The starting design is a 70-residue, three-helix minibinder modelled against an IclR family transcriptional regulator from Alphaproteobacteria.

Target sequence: MRRASPILLDLRRNVRERVDLSLFDGQRMVYAARMQSKRETFFATLVGNSVPTTCTSGGWAVMAMLPPTEVDQILDEASLRPLTPRTLTDPQAIRDQVALAREAGHALALEQILMGEVALGVAIPDASGRPIAAIHIAGSLSEWDPEEFRRRNAPLAAEAVRSIMSA

Starting design: DDDDEFELALLIFQLALSLLRIYIKDPGINPKEFLKELFKEFAKFMKENGDDESQKEIEEMADAALDALQ

Predicted starting complex, target first:
């Protein structure tokens, strides 16, 4: 029965790129919803699609909220399969990205799932502080310098997550 | 048509966030159960707005998507 929330109105108004909501499921980030400005992926074709936690900005952001032992377990059990020539497959390289995400409050992933893609992720914790989901913003490196993408979109994603949590 | 698809995507995103807020307050989220509940809420919304044909399409898509989660 609710109208569009202020969170979604702000995201729609300010984010011109693809926005995803994913659920944390250990080894996988499972898509639950997507918004983008052109031909949208229909709900049913999105559901059931997932990406490895270890190679996505949302996954790195989620791992940044986990205890190191759980991060180690995820990495130990992961197949670490390269999806592109740029996919990080060295556990230590992934840990370094997780550490950067912990410090920054968001993760930035370049070409990890698709060549030419830049993606920013911010984790959504539950009331106990445990991460359960993430917001992803994805764009094209043909249009964005990576640091400009971070500068513009990190605050939008972070504010969206804060608003989601404070409802 | 593009506007219609965007409005539908926005609705789905709103429903997903509403469900997520429940699990933020009461931890124990299971992605498969979340998606089942999301499909149920979406189908209910479409039925309440009198769109029987869209409701049938959504229910068929939900069945296919839940099979894919296997």
């Amino acid at each position: 029965m609710r109208r569009a929330s202020p969170i979604l109105l702000d995201l729609r108004r300010n984010v011109r790129e693809r926005v995803d909501l994913s659920l944390f499921d250990g080894q996988r980030m499972v898509y639950a919803a997507r918004m983008q400005s052109k031909r949208e992926t229909f709900f049913a074709t999105l559901v059931g699609n997932s990406v490895p936690t270890t190679c996505t900005s949302g996954g790195w952001a989620v791992m940044a909220m986990l205890p190191p032992t759980e991060v180690d377990q995820i990495l130990d059990e992961a197949s670490l399969r390269p999806l592109t020539p740029r996919t990080l497959t060295d556990p230590q390289a992934i840990r370094d990205q997780v550490a950067l995400a912990r410090e920054a409050g968001h993760a930035l992933a370049l070409e990890q799932i698709l060549m030419g893609e830049v993606a920013l992720g911010v984790a959504i914790p539950d009331a106990s502080g445990r991460p359960i989901a993430a917001i992803h913003i994805a764009g094209s490196l043909s249009e964005w310098d990576p640091e400009e993408f971070r500068r513009r979109n990190a605050p939008l994603a972070a504010e969206a997550v804060r608003s989601i949590m404070s409802a | 048509d593009d506007d219609d698809e965007f409005e539908l995507a926005l609705l789905i995103f709103q429903l997903a966030l509403s469900l997520l807020r429940i699990y933020i307050k009461d931890p124990g989220i299971n992605p498969k159960e979340f998606l089942k509940e999301l499909f149920k809420e979406f189908a209910k919304f479409m039925k309440e707005n009198g769109d029987d044909e869209s409701q049938k399409e959504i229910e068929e898509m939900a069945d296919a998507a839940l099979d894919a989660l296997q």

The binder's first helix lays Phe13, Leu17 and Leu20 against a largely hydrophobic surface of target strands and helices. Its second helix meets target Leu23, Asp25 and Val47, and its third touches target Ala44. Every structure here, and every gain, loss or tie, is calculated rather than measured.

Each variant is made from the working design, the best so far, and compared with it. Substitutions are always in the binder, and target residues are marked as such.

## Variant 1

Problem: Tyr23 grazes target Asp126 and Ile132, Phe34 rests on target Leu23, and Phe39 on target Val47. Is Tyr23Trp/Phe34Leu/Phe39Leu worth making?

Solution: Probably not; binding is predicted to fall sharply. Trp23 packs against target Leu23 and Ile132, while binder Ile29 loses the latter. Leu34 keeps its partner, but Leu39 shifts to target Phe43. No one substitution can be singled out.

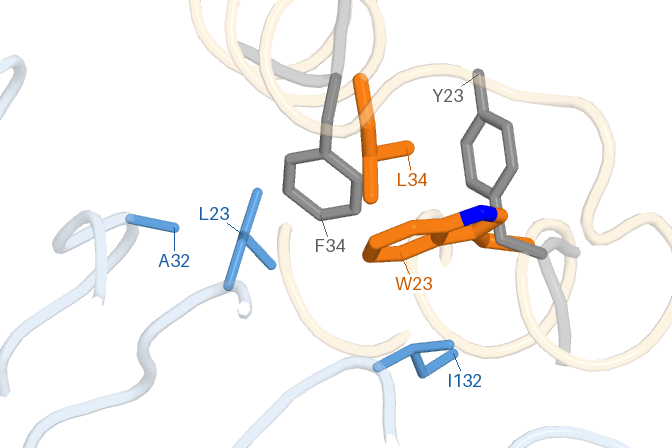
Tyr23Trp and Phe34Leu near target Leu23, Ala32 and Ile132, with old side chains gray, new ones orange and target residues blue. In every panel, a dashed line is a polar contact in that particular model; a bond that most other predictions lack is treated as absent in the text.

## Variant 2

Problem: Ala68, in the third helix, has no steady target contact. What is the expected binding outcome of Ala68Lys?

Solution: Probably improved binding. Lys68 hydrogen-bonds to the backbone of target Ala44, Thr45 and Val47 and to target Asn49, and lies against target Gly48. Its long, amine-tipped chain likely reaches carbonyl oxygens that alanine cannot. This becomes the working design.

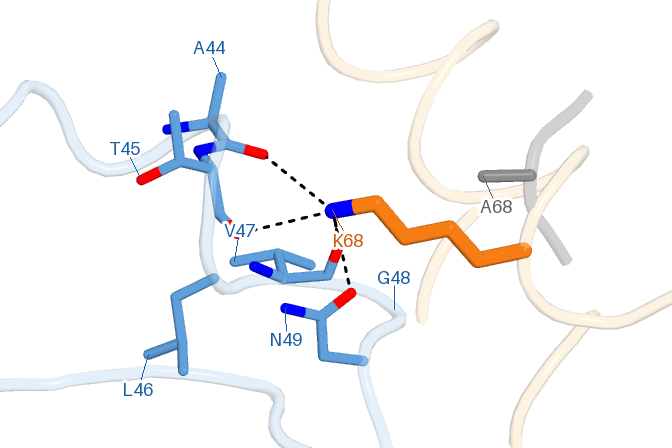
Ala68Lys beside target Ala44 through Asn49.

## Variant 3

Problem: Glu5, early in the first helix, brushes target Arg39 and Glu40. A colleague thinks Glu5Gln will bind more poorly. Do the predictions agree?

Solution: No, it is predicted to bind more strongly. Gln5 only brushes target Glu40, so the contacts explain little, though removing a negative charge near that glutamate may ease repulsion. The substitution is carried forward.

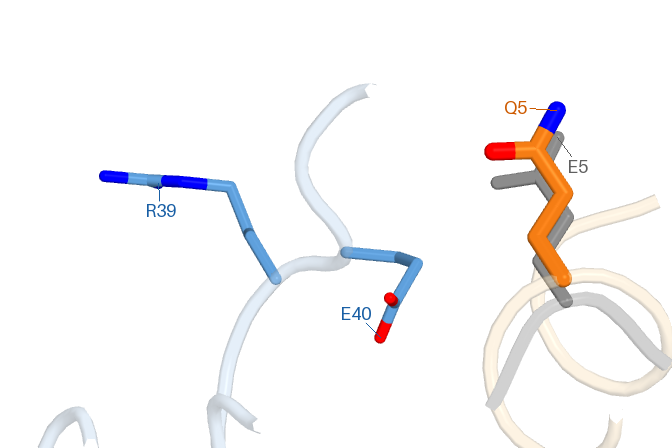
Glu5Gln near target Arg39 and Glu40.

## Variant 4

Problem: Pro31, at the start of the second helix, sits against target Leu23 and Asp25. Gain, loss or no change from Pro31Thr?

Solution: No change is predicted. Thr31 keeps both partners, touches target Val30 and hydrogen-bonds to target Asp25. That bond may merely repay the cost of taking polar groups out of water. The working design keeps proline.

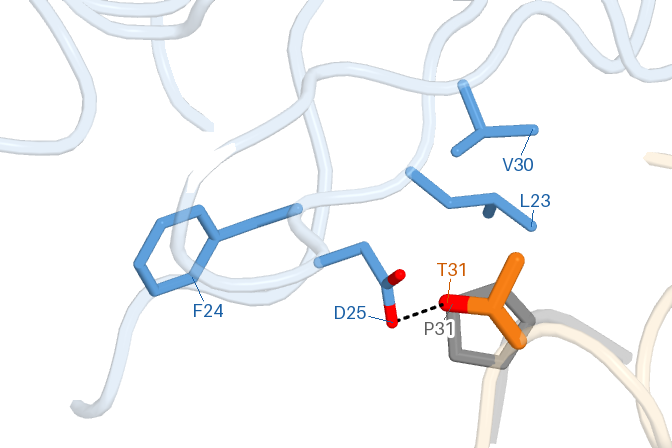
Pro31Thr with target Leu23, Asp25 and Val30.

## Variant 5

Problem: Ala65, in the third helix, contacts target Val47. Would Ala65Ile pay off?

Solution: Probably not; weaker binding is predicted. Ile65 adds contact with target Ala44, but binder Lys68 loses target Gly48 and its hydrogen bonds to target Val47 and Asn49. The branched side chain seems to disturb the lysine one turn away.

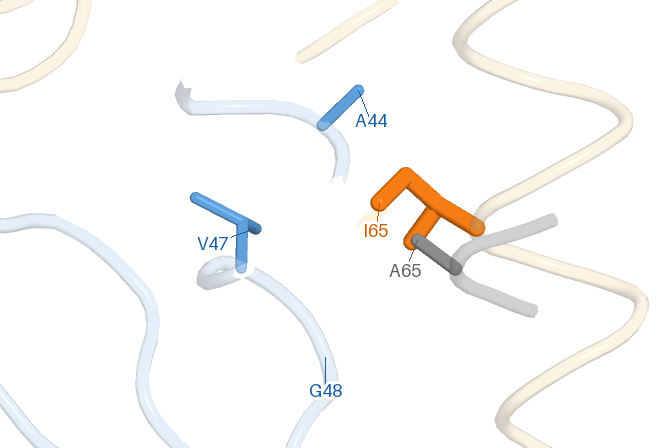
Ala65Ile with target Ala44, Val47 and Gly48.

## Variant 6

Problem: Phe13 nestles among target Leu8, Val19, Asp20, Leu21, Ala33, Arg34, Met35 and Ile135. What binding outcome is expected from Phe13Asp?

Solution: Probably diminished binding. Asp13 keeps only target Leu8 and Met35 from that set, touches target Pro6, and hydrogen-bonds to the backbone of target Leu8 and Leu9. A small, charged group is presumably a poor filling for this greasy pocket.

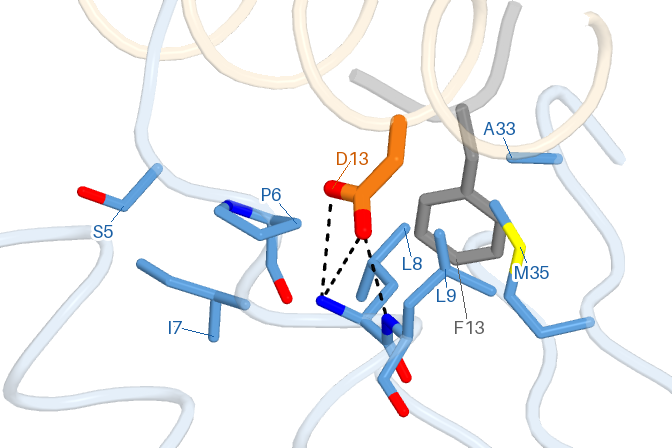
Phe13Asp with target Pro6, Leu8, Leu9, Ala33 and Met35.

## Variant 7

Problem: Ala16 barely reaches target Leu21 and Ala33, Pro27 rests on target Asp126, and Lys68 bonds to target Thr45, Val47 and Asn49. Is a colleague right to expect poorer binding from Ala16Leu/Pro27Phe/Lys68Glu?

Solution: Yes, the prediction is far worse, and no reliable binding arrangement emerges. Glutamate cannot donate lysine's hydrogen bonds, but crowding by Leu16 or a changed loop at Phe27 could also be responsible.

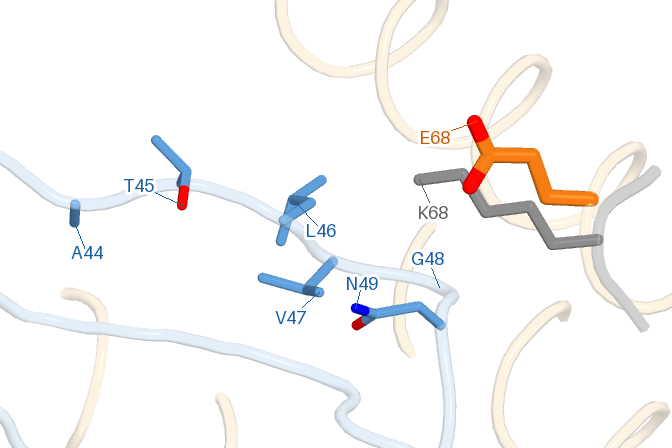
Lys68Glu at the site of target Ala44 through Asn49.

## Variant 8

Problem: Gln14 hydrogen-bonds to the backbone of target Arg3 and lies against target Ala4. Does Gln14Arg bring a gain, a loss or no change?

Solution: A predicted loss. Arg14 touches target Met1, Ser5 and Leu8 without forming that bond, and binder Lys68 loses its bond to target Thr45. A long cation may suit the target's arginine-bearing N-terminus poorly.

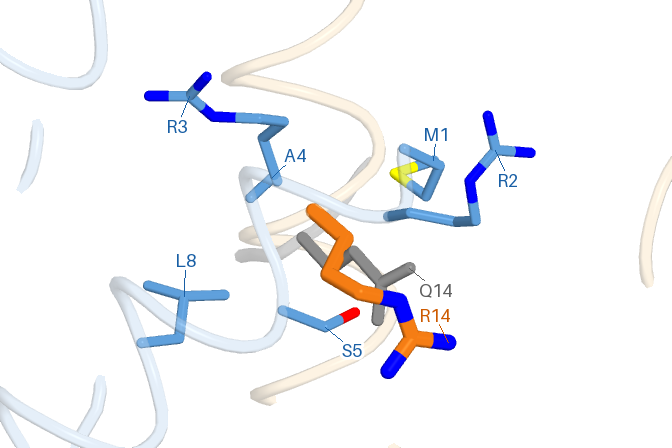
Gln14Arg beside target Met1 through Ser5 and Leu8.

## Variant 9

Problem: Asp4 has no lasting target contact, Phe6 leans on target Arg12, and Ile12 on target Phe43. Is Asp4Ser/Phe6Ile/Ile12Leu worthwhile?

Solution: Not for binding; no change is expected. Ser4 stays free, Ile6 only grazes target Arg12, and Leu12 keeps target Phe43, which binder Ala9 now also touches. These positions appear tolerant, though opposing effects could cancel. The working design stands.

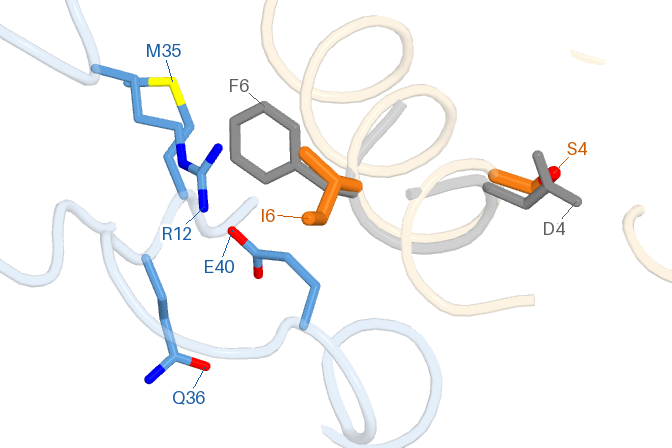
Phe6Ile and Asp4Ser with target Arg12, Met35, Gln36 and Glu40.

## Variant 10

Problem: Phe6 contacts target Arg12, Leu15 has no steady target partner, and Pro31 meets target Leu23 and Asp25. How is Phe6Ile/Leu15Ala/Pro31Thr expected to bind?

Solution: Probably more weakly. Ile6 and Thr31 sit as in variants 9 and 4, Ala15 grazes target Met1, and binder Lys68 loses its bond to target Val47. Since those earlier variants were neutral, suspicion falls on Leu15Ala, perhaps through looser packing within the binder, but it is not tested alone.

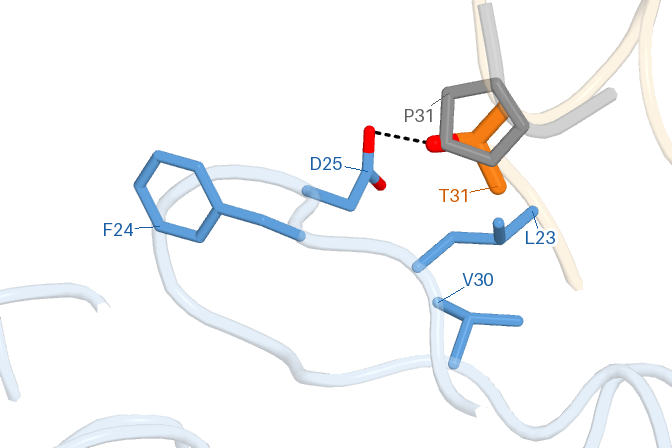
Pro31Thr near target Leu23, Phe24, Asp25 and Val30.

## Variant 11

Problem: Phe39, in the second helix, presses on target Val47. Your colleague expects Phe39Thr to weaken binding. Is that the prediction?

Solution: Yes, it is. Thr39 touches target Phe43 instead, and binder Lys68 loses its backbone bonds to target Thr45 and Val47. The ring may help hold this stretch of the target where the lysine can reach it.

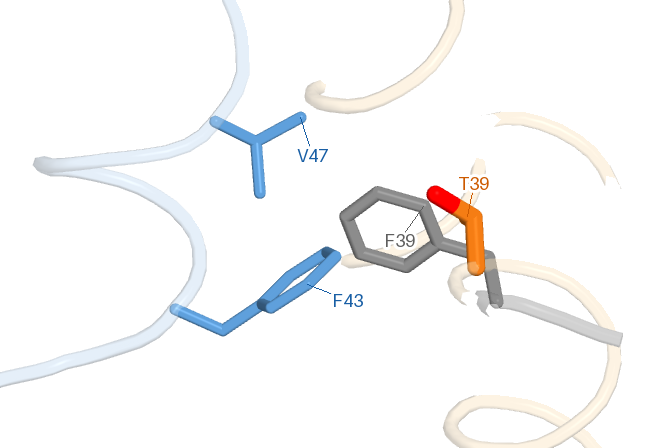
Phe39Thr with target Phe43 and Val47.

## Variant 12

Problem: Pro31 lies against target Leu23 and Asp25. Gain, loss or no change from Pro31Trp?

Solution: A large predicted loss. Trp31 makes much the same contacts as threonine did, including the hydrogen bond to target Asp25. However, binder Leu35 loses target Val47, and Lys68 its bonds to target Thr45 and Asn49. The bulky ring probably displaces the surrounding interface.

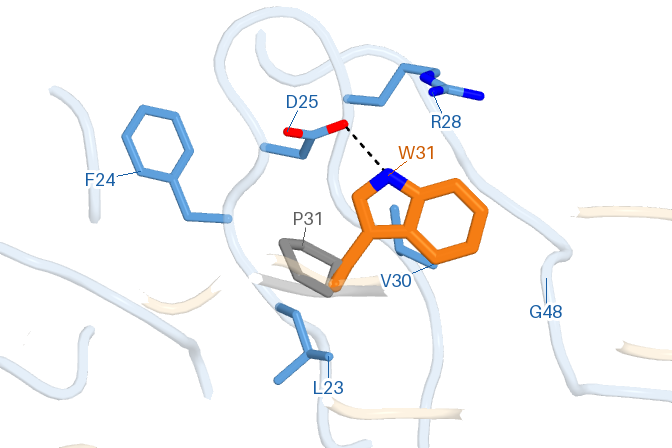
Pro31Trp with target Leu23, Asp25, Arg28, Val30 and Gly48.

## Variant 13

Problem: Ala9 skims target Arg34 and Glu40, Gln14 engages target Arg3 and Ala4, and Pro31 meets target Leu23 and Asp25. Is Ala9Glu/Gln14Asn/Pro31Thr worth making?

Solution: Probably, yes; a gain in binding is predicted. Glu9 packs against target Met35 and hydrogen-bonds to target Ser37 and the backbone of target Gln36. Asn14 touches target Ala4 and Leu8 and bonds to the backbone of target Ser5, while Thr31 bonds to target Asp25. Pro31Thr alone was neutral, so the new polar contacts on the first helix are the likelier cause, though their shares are unknown. All three enter the working design.

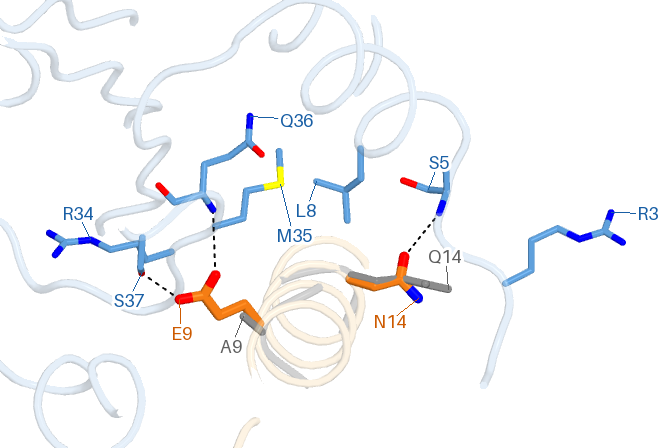
Gln14Asn and Ala9Glu with target Ser5, Leu8, Met35, Gln36 and Ser37.

## Variant 14

Problem: Leu10 and Asn14 both touch target Ala4 and Leu8, Asn14 bonds to target Ser5, and Met61 rests on target Ala44. What is the expected outcome of Leu10Thr/Asn14Glu/Met61Glu?

Solution: Probably diminished binding. Thr10 hydrogen-bonds to target Arg12 and Glu14 to target Ser5, but both leave target Ala4. Glu61 stays on target Ala44, and binder Lys68 loses its bond to target Val47. The added polarity may cost more than the new bonds return.

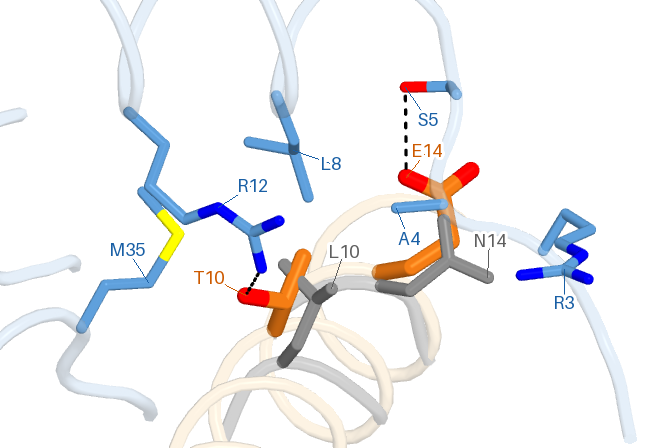
Leu10Thr and Asn14Glu with target Ala4, Ser5, Leu8, Arg12 and Met35.

## Variant 15

Problem: Leu10 and Asn14 still cover target Ala4 and Leu8, while Ala62 has no steady target contact. A colleague thinks Leu10Thr/Asn14Glu/Ala62Ile binds more poorly. Is that likely?

Solution: Yes, weaker binding is predicted. Thr10 touches only target Arg12, Glu14 bonds to target Ser5, and Ile62 finds no partner. Binder Glu9 loses its bond to target Ser37, and Ala65 loses target Val47. The pair shared with variant 14 is suspect, but is never tested by itself.

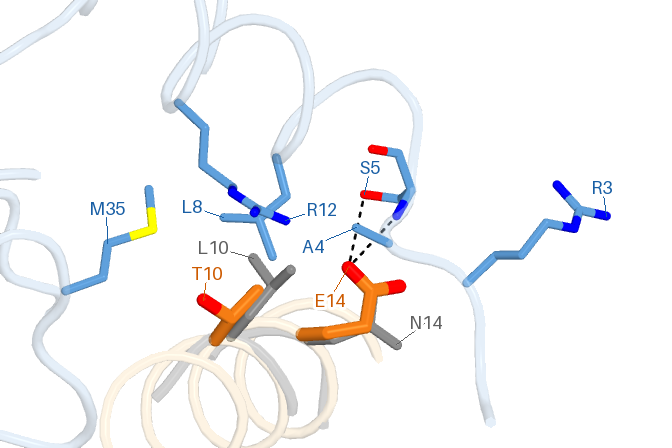
Asn14Glu and Leu10Thr near target Ala4, Ser5, Leu8 and Arg12.

## Variant 16

Problem: Ile24 contacts target Ile124, Asp126 and Ile164, with a backbone hydrogen bond to target Ala127. Glu48 has no steady partner, and Lys68 bonds to target Thr45, Val47 and Asn49. Gain, loss or no change from Ile24Leu/Glu48Arg/Lys68His?

Solution: A large loss is predicted. Leu24 keeps the old contacts and adds target Ile132, and Arg48 stays free. His68 barely reaches target Asn49, while binder Leu35 and Ala65 lose target Val47. Losing the lysine's hydrogen bonds is the most plausible cause, though it is not isolated.

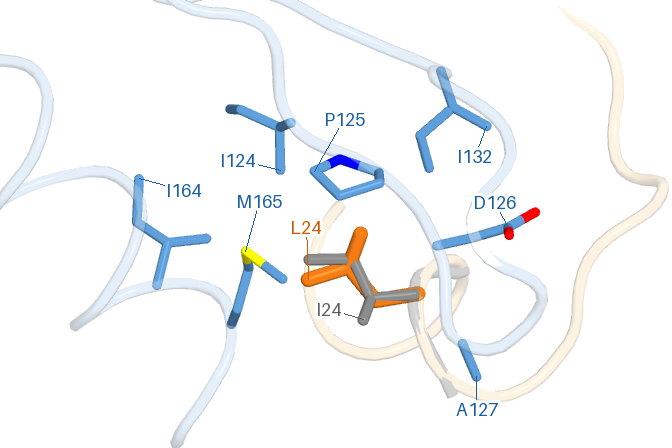
Ile24Leu with target Ile124, Asp126, Ala127, Ile132 and Ile164.

## Variant 17

Problem: Met61, in the third helix, lies on target Ala44. Is Met61Glu worthwhile on its own?

Solution: Probably not; binding is predicted to fall. Glu61 still touches target Ala44, but binder Lys68 loses its bond to target Thr45 and Leu17 loses target Leu21. A carboxylate likely suits this nonpolar spot less well than methionine, which may also explain part of variant 14.

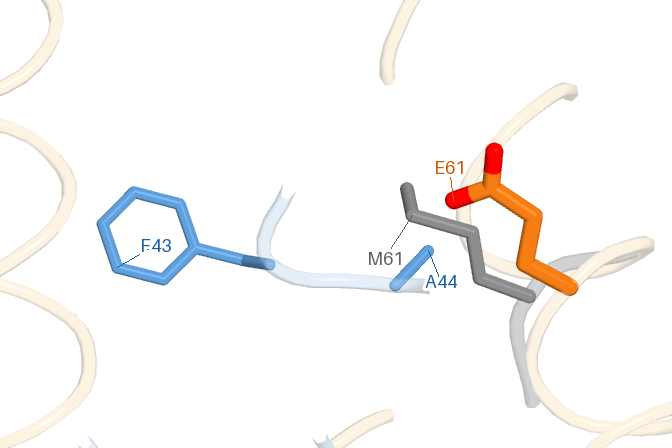
Met61Glu with target Phe43 and Ala44.

## Variant 18

Problem: Phe39 remains against target Val47. What binding outcome is expected from Phe39Met?

Solution: Probably weaker binding. Like leucine and threonine before it, Met39 trades target Val47 for target Phe43, and binder Lys68 loses its bond to target Thr45. Hydrophobicity alone seems insufficient, so the ring's size and shape probably matter.

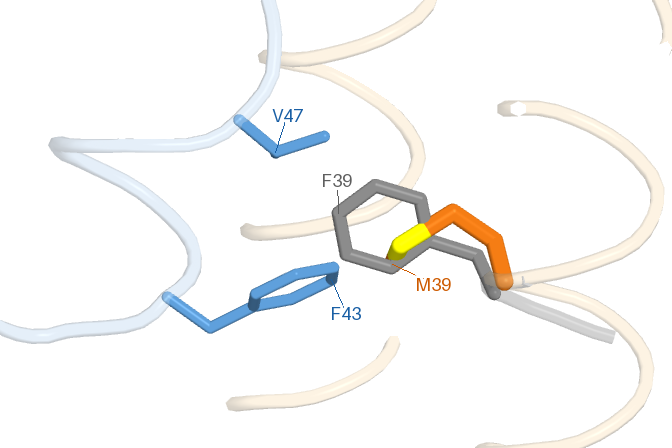
Phe39Met beside target Phe43 and Val47.

## Variant 19

Problem: Asp2, near the binder's N-terminus, makes no steady target contact. A colleague expects Asp2Arg to bind more poorly. Do the predictions agree?

Solution: No, predicted binding is comparable. Arg2 finds no partner either, so the reversed charge probably faces solvent. The working design is unchanged.

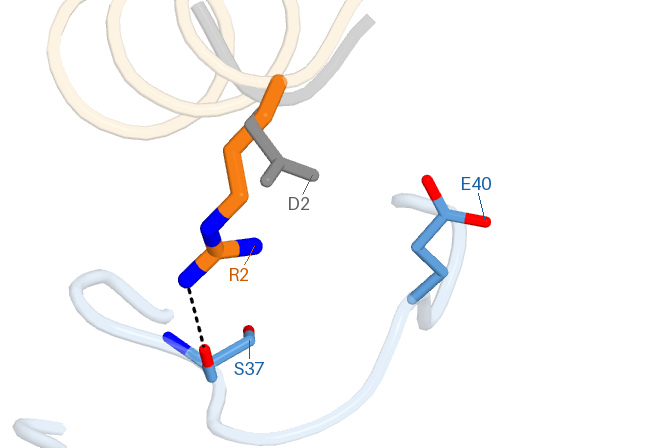
Asp2Arg with target Ser37 and Glu40.

## The final design and what the target favors

The best design is variant 13, which differs from the start by Glu5Gln/Ala9Glu/Gln14Asn/Pro31Thr/Ala68Lys. It is predicted to bind far better than the starting design, and its interface is modelled with confidence.

Final design: DDDDQFELELLIFNLALSLLRIYIKDPGINTKEFLKELFKEFAKFMKENGDDESQKEIEEMADAALDKLQ

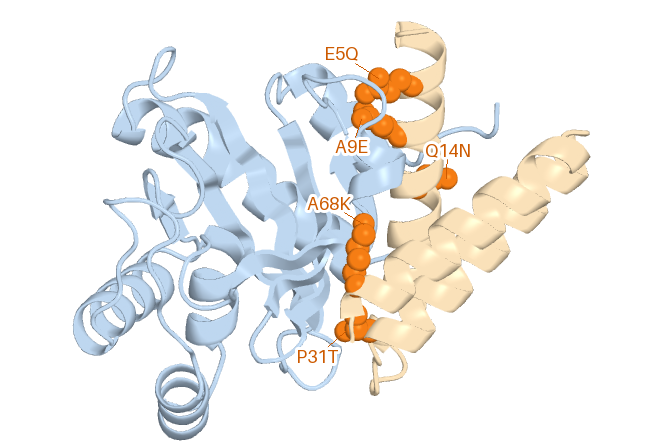
The whole final complex, with the target pale blue, the binder pale orange and side chains that differ from the start as orange spheres.

The predictions favor a hydrophobic center, with binder Phe13 filling the pocket around target Leu8, Leu21 and Ile135. Binder Leu17, Leu20 and Ile24 extend that surface toward target Ile124, Ile132 and Ile164, although none is varied alone.

At the target loop around Val47, they favor a long hydrogen-bond donor, lysine, at binder position 68. It is best accompanied by an aromatic ring at 39, a small residue at 65 and a nonpolar one at 61. Many weaker variants lose some of this lysine's bonds, even when the substitution lies elsewhere.

Along the binder's polar edge, neutral Gln5 is preferred to glutamate, and Glu9 and Asn14 are favored in combination with Thr31. Position 31 accepts proline or threonine, and position 2 takes either charge.

The predictions argue against aspartate at binder position 13, arginine at 14, glutamate at 61, bulk at 31 or 65, and giving up Phe39 or Lys68. An added contact appears to help only if the rest of the interface stays seated.